# Nanobody variants against an SMI1/KNR4 family protein

The target is an SMI1/KNR4 family protein from Pseudomonadota: MNIKSISGVAEINKGATQNELISLEVQLGNSIPSEYRTLLENANGFALKNGLIVYPTAEIFERNETFEVTEYAPGYLAIGDDSGGRAILISIEGNGVYLVDQGSMDPDEFELLSPTLSDWILQGCKLV

The starting nanobody, numbered sequentially along its chain, is: QVQLQESGGGLVQAGGSLRLSCTTSGRTSSIVKISWFRQAPGEEREFVGAISWNGRMTYYADSVKGRFTISRDNAKNTFYLQMNSLKTEDTAVYYCAAGEDGPPFEEENYPYWGQGTQVTVSS

In silico complex, binder last:
Amino acid sequence: MNIKSISGVAEINKGATQNELISLEVQLGNSIPSEYRTLLENANGFALKNGLIVYPTAEIFERNETFEVTEYAPGYLAIGDDSGGRAILISIEGNGVYLVDQGSMDPDEFELLSPTLSDWILQGCKLV
Amino acid sequence: QVQLQESGGGLVQAGGSLRLSCTTSGRTSSIVKISWFRQAPGEEREFVGAISWNGRMTYYADSVKGRFTISRDNAKNTFYLQMNSLKTEDTAVYYCAAGEDGPPFEEENYPYWGQGTQVTVSS
Repeated sequence: MNIKSISGVAEINKGATQNELISLEVQLGNSIPSEYRTLLENANGFALKNGLIVYPTAEIFERNETFEVTEYAPGYLAIGDDSGGRAILISIEGNGVYLVDQGSMDPDEFELLSPTLSDWILQGCKLV
Repeated sequence: QVQLQESGGGLVQAGGSLRLSCTTSGRTSSIVKISWFRQAPGEEREFVGAISWNGRMTYYADSVKGRFTISRDNAKNTFYLQMNSLKTEDTAVYYCAAGEDGPPFEEENYPYWGQGTQVTVSS
């Protein structure tokens, strides 16, 4: 995944170390999807000028607790937000990148952003 | 606060097996991992292995990989360290520890510790 080629990148962190990825997986109690692991290995969080934030490994567990993702959207993981009250989700065992209101976290309200994480990155992390 | 109590230590001959228990009590809502460390006389405490609180993810030090297994009791208050093919260099005090964040390998990520149980492996 090539994050640096995305138009409108504001900040890109260094890739996650194996220790950071293991710490995340232990905290979550699940392995993370391979495409998401690859993303974090290339950039441990990044931000776009439009307000999109993809979380670094150190924030992911706390953000998912705050949004109550396990309770309201089991099987999904919040990986970022739009800085405007909506969360970016991926499926732990399926595919797809989704947008949802943080306050509801309701699977019936998910908007599909992309069929896969790789495609979402390739298309520049579009929010529409 | 979580409280931890190890049990099951003892004397065992090389090549033998032993199972340690770590019983948890008190408040566990913030605990995400349980690990085992060990300390031989005159040495620093070293990581043995870890398990996520839900029991699904395990990690082991290279020195014990394939010989030791960590598991969680279905009653959800006890974790086990099954030690097989024991060697004299496995002789140590074994500690269980509970952590709320950070990598599983580093003892500084564990605010809560048991008292330890002695394992002695004779030749």

Every structure and binding outcome here comes from prediction, and none from measurement.

## The CDR loops around target residues 19 to 29 and Phe61

The swap Pro103Thr, in CDR3 of the starting design, is predicted to impair binding. The proline only grazes target Asn19 and Ser23, yet with threonine the nanobody cannot be placed reliably on the target. So little contact does not explain the loss, though the proline ring may help set the shape of the loop.

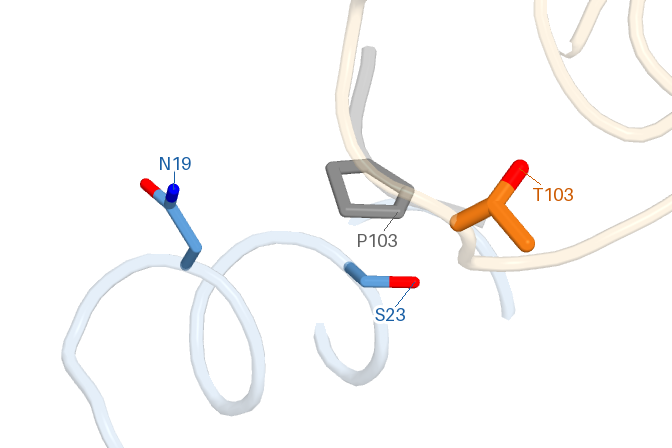
Pro103Thr is overlaid on the earlier pose, with the old side chain in gray, the new one in orange, and target Asn19 and Ser23 in blue. Dashes in these pictures mark polar contacts in a single prediction; the discussion ignores those that don't recur across predictions.

Combining Val32Leu in CDR1, Asn54Leu in CDR2 and Pro103Asp in CDR3 is predicted to be harmful relative to the start. Binder Val32 originally rests against target Gln27 and Phe61, while binder Asn54 hydrogen-bonds to the backbone of target Gly29. A leucine side chain cannot make that bond, but the variant has no dependable pose and the blame cannot be divided.

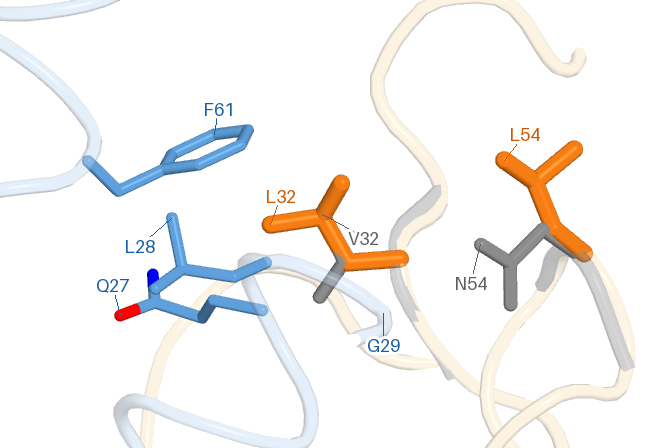
Val32Leu and Asn54Leu are overlaid on the earlier pose beside target Gln27, Leu28, Gly29 and Phe61.

Lys33Leu, in CDR1, is predicted to destabilize the complex. The lysine lies against target Val26, whereas the leucine variant finds no clear binding position. Leucine might seem a natural partner for valine, but its branched shape may fit less well than the slender, flexible lysine.

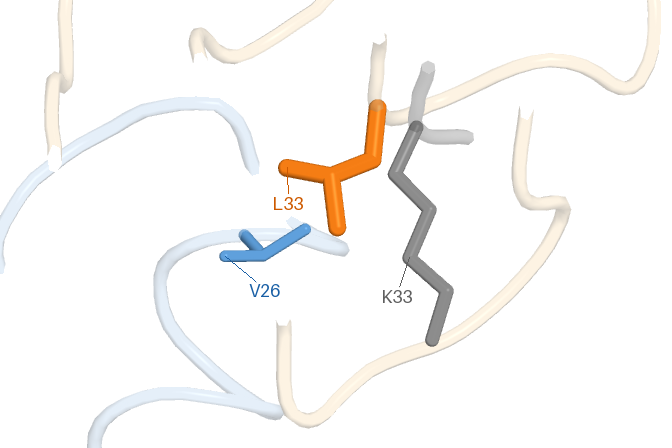
Lys33Leu is shown with target Val26.

One residue earlier, Val32Asn is predicted to be damaging. Valine offers a nonpolar surface to target Gln27 and Phe61, and with asparagine the placement becomes uncertain. A polar amide is probably a poor substitute beside the aromatic ring.

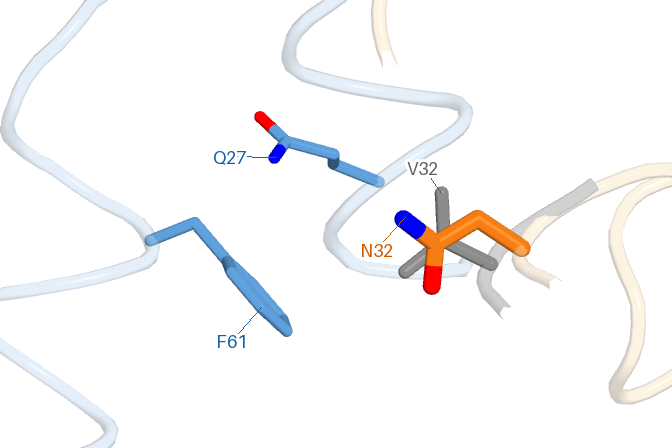
Val32Asn is shown with target Gln27 and Phe61.

In CDR2, Asn54Gln is predicted to impair binding, so the start remains the running best. Asparagine sits against target Gly29 and bonds to its backbone. Glutamine carries the same amide one carbon farther out but gives no convincing pose, which suggests that reach matters here.

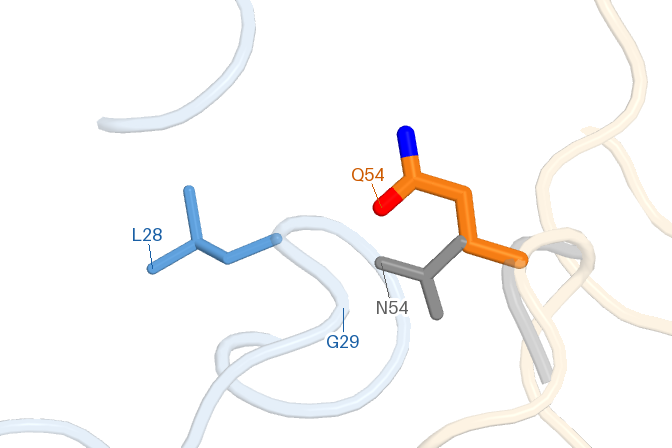
Asn54Gln is overlaid on the earlier pose near target Leu28 and Gly29.

## CDR3 and its neighbours along the target helices

Pro104Ile, in CDR3, is predicted to improve binding greatly, and this variant becomes the running best. Proline touches target Ile22, whereas isoleucine lies against target Ser23 and Val26 and hydrogen-bonds to Ser23 through its backbone. Replacing proline frees a backbone NH and adds a branched nonpolar side chain, both of which plausibly suit this helix.

Nearby contacts shift as well. The backbone bond of binder Gly102 moves from target Ser23 to Gln27, and binder Asp101 reaches target Phe61. Target Val26 gains contact with binder Met57 and largely loses it with binder Lys33.

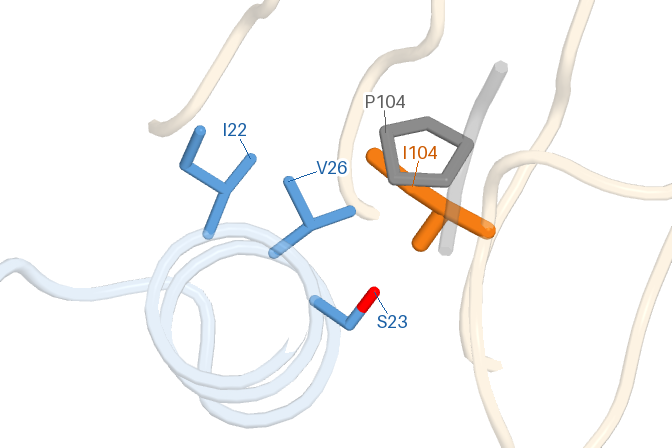
Pro104Ile is shown with target Ile22, Ser23 and Val26.

With Ile104 in place, Gly102Asn is predicted to be harmful. The backbone hydrogen bond to target Gln27 is present before and after, so the contacts leave the result unexplained. The loop may need a conformation that glycine adopts more easily.

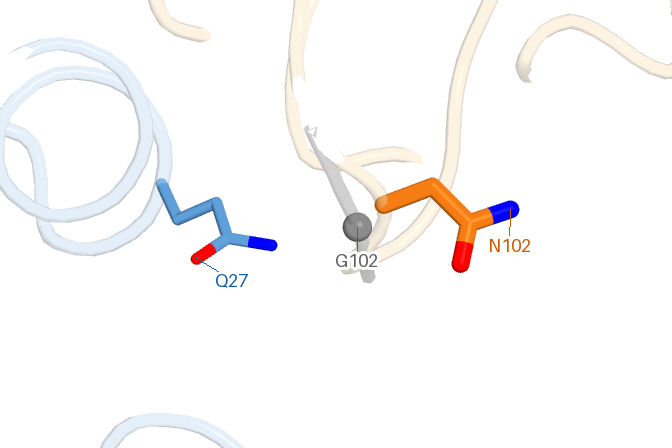
Gly102Asn is shown with target Gln27.

A variant with Ser52Leu and Met57His in CDR2 and Asp101Leu in CDR3 is predicted to be severely damaging. In the running best, binder Ser52 meets target Val26, binder Met57 spreads across target Glu25, Val26 and the Gly29 to Ser31 loop, and binder Asp101 touches target Phe61. No reliable complex emerges after the swaps. Crowding at the small serine's site is one possible cause among several.

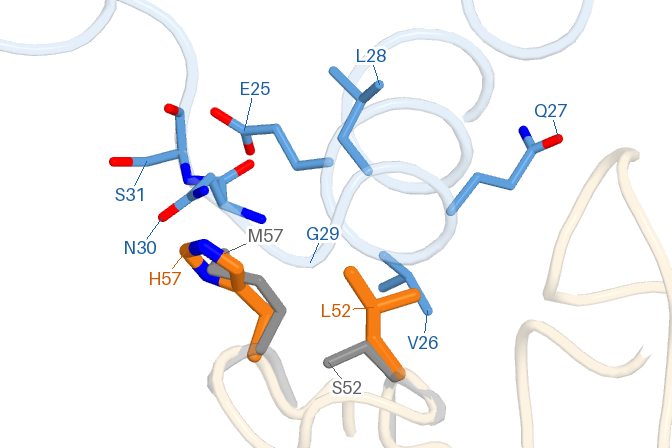
Met57His and Ser52Leu are overlaid on the earlier pose along target Glu25 through Ser31.

Together, the CDR3 swaps Asp101Tyr, Gly102Arg and Phe105Leu are predicted to destabilize the complex strongly. Of the original residues, the aspartate meets target Phe61, the glycine bonds to target Gln27, and the phenylalanine covers target Asn19 and Ile22. The variant's position is unresolved. Losing glycine may contribute, as Gly102Asn suggests, but the other swaps could matter as much.

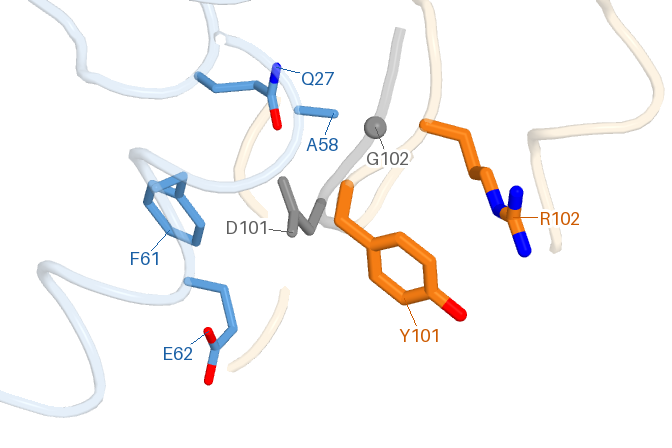
Gly102Arg and Asp101Tyr are overlaid on the earlier pose near target Gln27, Ala58, Phe61 and Glu62.

The combination of Lys33Ala, Met57Ile and Asp101Arg, spanning all three CDRs, is predicted to be advantageous and is carried forward. Alanine only brushes target Val26, as the lysine does by this stage. Isoleucine keeps methionine's contacts with target Glu25, Val26, Gly29 and Asn30 but gives up Ser31. Arginine stays against target Phe61, extends to Glu62 and forms a salt bridge with Glu65, while binder Val32 picks up contact with target Gln27. A positive side chain plausibly suits these glutamates better than aspartate does, although no swap is tested alone.

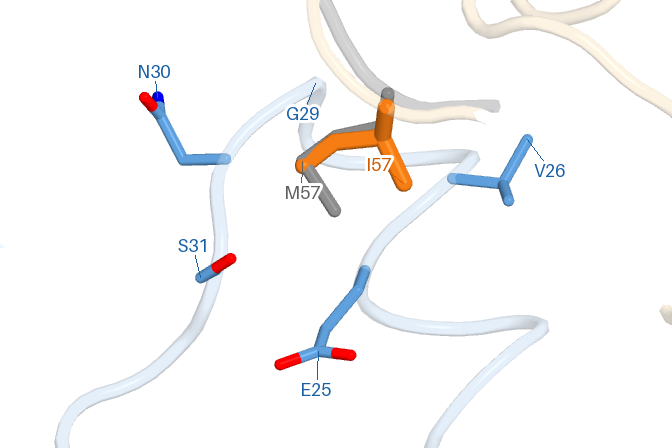
Met57Ile is shown with target Glu25, Val26, Gly29, Asn30 and Ser31.

Adding Gly99Leu, near the beginning of CDR3, is predicted to be helpful and gives the new running best. Glycine has no consistent contact with the target, and leucine just reaches target Gln27. That light touch hardly accounts for the gain, which may instead come from a steadier loop.

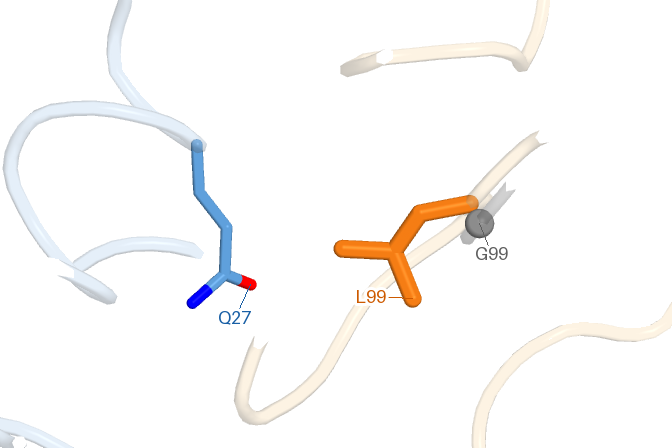
Gly99Leu is shown with target Gln27.

## CDR2 and nearby positions facing target Asn19 to Asn30

Asn54Phe and Tyr59Arg in CDR2, made with Ile104Trp in CDR3, are predicted to impair binding sharply. They replace the asparagine bonded to target Gly29, the tyrosine resting on target Ile22 and the isoleucine fitted against target Ser23 and Val26. The nanobody then lacks a credible pose. A lost hydrogen bond, a charge beside a nonpolar residue and excess bulk could each contribute.

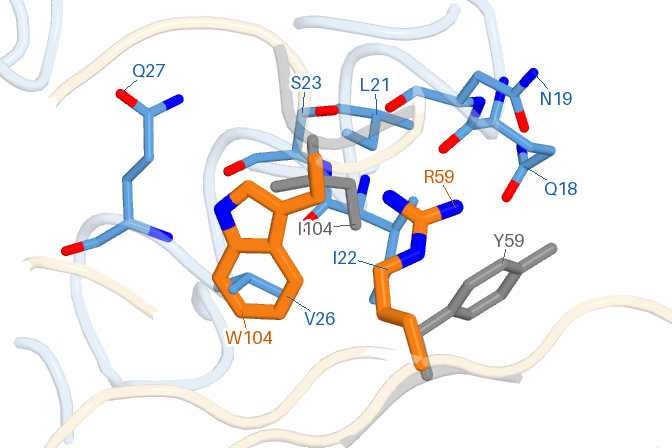
Ile104Trp and Tyr59Arg are overlaid on the earlier pose near target Asn19, Ile22, Ser23 and Val26.

A variant carrying Ile34Arg in CDR1, Ser52Tyr in CDR2 and Phe105Trp in CDR3 is predicted to be very harmful. Binder Ile34 makes no lasting target contact, while the serine meets target Val26 and the phenylalanine meets target Asn19. The variant cannot be positioned with confidence. Larger rings may crowd the helix, or arginine may disturb a site that usually points into the nanobody core.

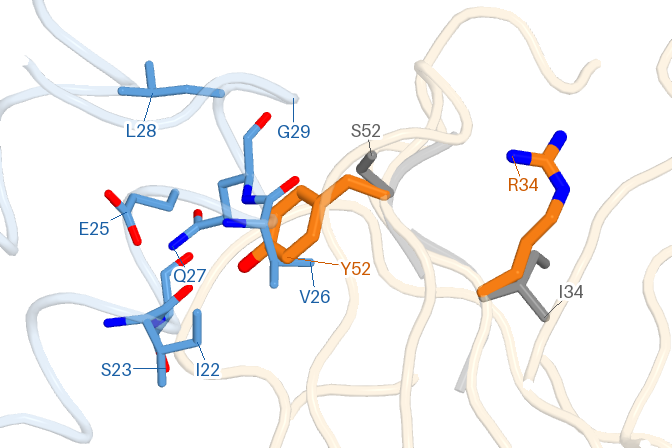
Ser52Tyr and Ile34Arg are overlaid on the earlier pose near target Ile22, Ser23 and Glu25 through Gly29.

The single swap Ile104Tyr is predicted to destabilize the complex. Tyrosine hydrogen-bonds to target Asn19 and lies against Ile22 and Ser23, but it lacks isoleucine's backbone bond to target Ser23 and its contact with Val26. The compact aliphatic side chain appears to seat CDR3 better than the long ring does.

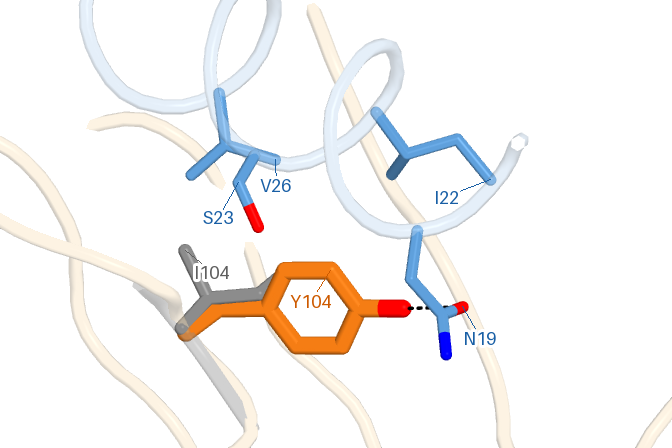
Ile104Tyr is shown with target Asn19, Ile22, Ser23 and Val26.

Within CDR2, Ser52Ile, Ile57Thr and Tyr59Gln together are predicted to be highly damaging. The original side chains collectively cover target Ile22, Glu25, Val26, Gly29 and Asn30, and their replacements yield no trustworthy pose. Every variant that enlarges binder Ser52 fares much worse, but each carries other swaps, so a size limit there remains an inference.

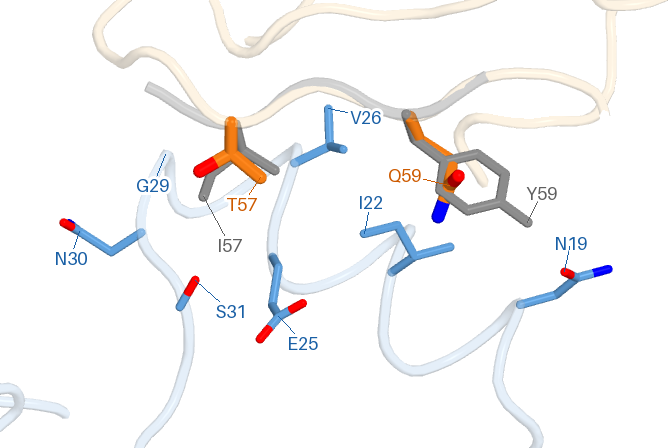
Ile57Thr and Tyr59Gln are overlaid on the earlier pose near target Ile22, Glu25, Val26, Gly29 and Asn30.

Made alone on the running best, Ile57Thr is predicted to impair binding. Threonine still touches target Glu25, Val26 and Gly29, and it trades packing against target Asn30 for a hydrogen bond to that residue's backbone. The bond apparently does not repay the lost nonpolar surface. The setback is smaller than in the preceding variant, implying that Ser52Ile, Tyr59Gln or both add to the harm there.

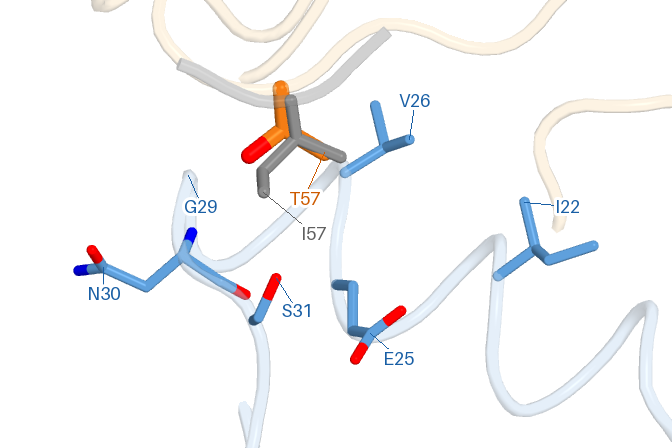
Ile57Thr is shown with target Ile22, Glu25, Val26, Gly29, Asn30 and Ser31.

Asn54Leu by itself is predicted to be harmful. Asparagine touches target Gly29 and bonds to its backbone, whereas leucine holds no stable contact with the target. Since the two are similar in size, the polar amide is probably what this stretch of target loop needs.

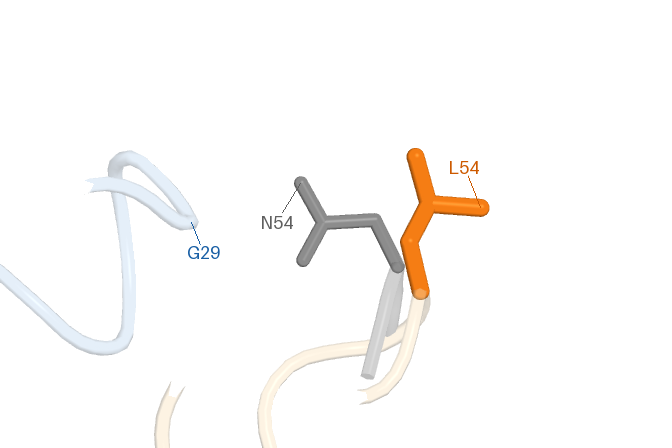
Asn54Leu is shown with target Gly29.

## The interface as a whole

The best design overall carries Lys33Ala, Met57Ile, Gly99Leu, Asp101Arg and Pro104Ile. Its interface is modelled with confidence, and the swaps together are predicted to improve binding greatly over the start.

Its sequence is: QVQLQESGGGLVQAGGSLRLSCTTSGRTSSIVAISWFRQAPGEEREFVGAISWNGRITYYADSVKGRFTISRDNAKNTFYLQMNSLKTEDTAVYYCAALERGPIFEEENYPYWGQGTQVTVSS

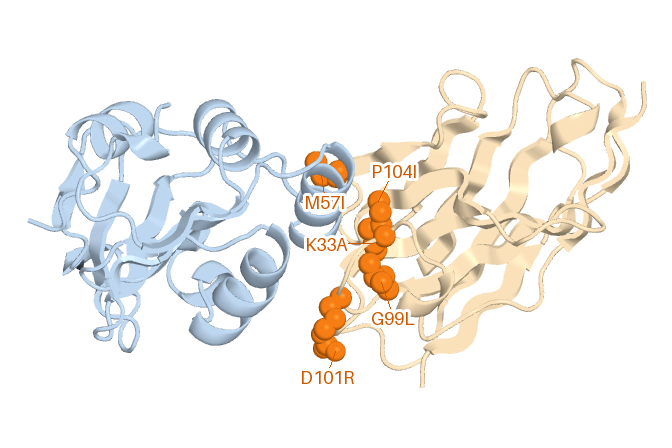
The final complex is shown with the target in pale blue, the binder in pale orange, and side chains that differ from the start as orange spheres.

The predictions favor a binder that covers the target helix from Asn19 to Gln27, the loop after it and nearby Phe61. In CDR3, the clearest preference is for isoleucine at 104, with its side chain on target Val26 and its backbone bonded to target Ser23. They also favor glycine at 102, bonded to target Gln27, along with proline at 103 and leucine at 99, perhaps for loop shape. Arginine at 101, beside target Phe61, is favored only as part of a set with binder Ala33 and Ile57, and its salt bridge is not among the final design's contacts.

In CDR1 and CDR2, the predictions favor nonpolar valine at 32 against target Gln27 and Phe61, asparagine at 54 for the backbone of target Gly29, and a hydrophobic side chain at 57 where helix meets loop. The binder's small Ser52 and aromatic Tyr59 and Phe105 meet target Val26, Ile22 and Asn19 respectively, although none is varied alone.

The predictions disfavor polar replacements at binder positions 32 and 57, leucine at 33, a longer or nonpolar side chain at 54, large aromatic rings at 104, and the loss of Gly102 or Pro103. Added bulk at 52 is suspect too. At both 57 and 104, a new hydrogen bond gained at the cost of existing packing is predicted to leave binding weaker.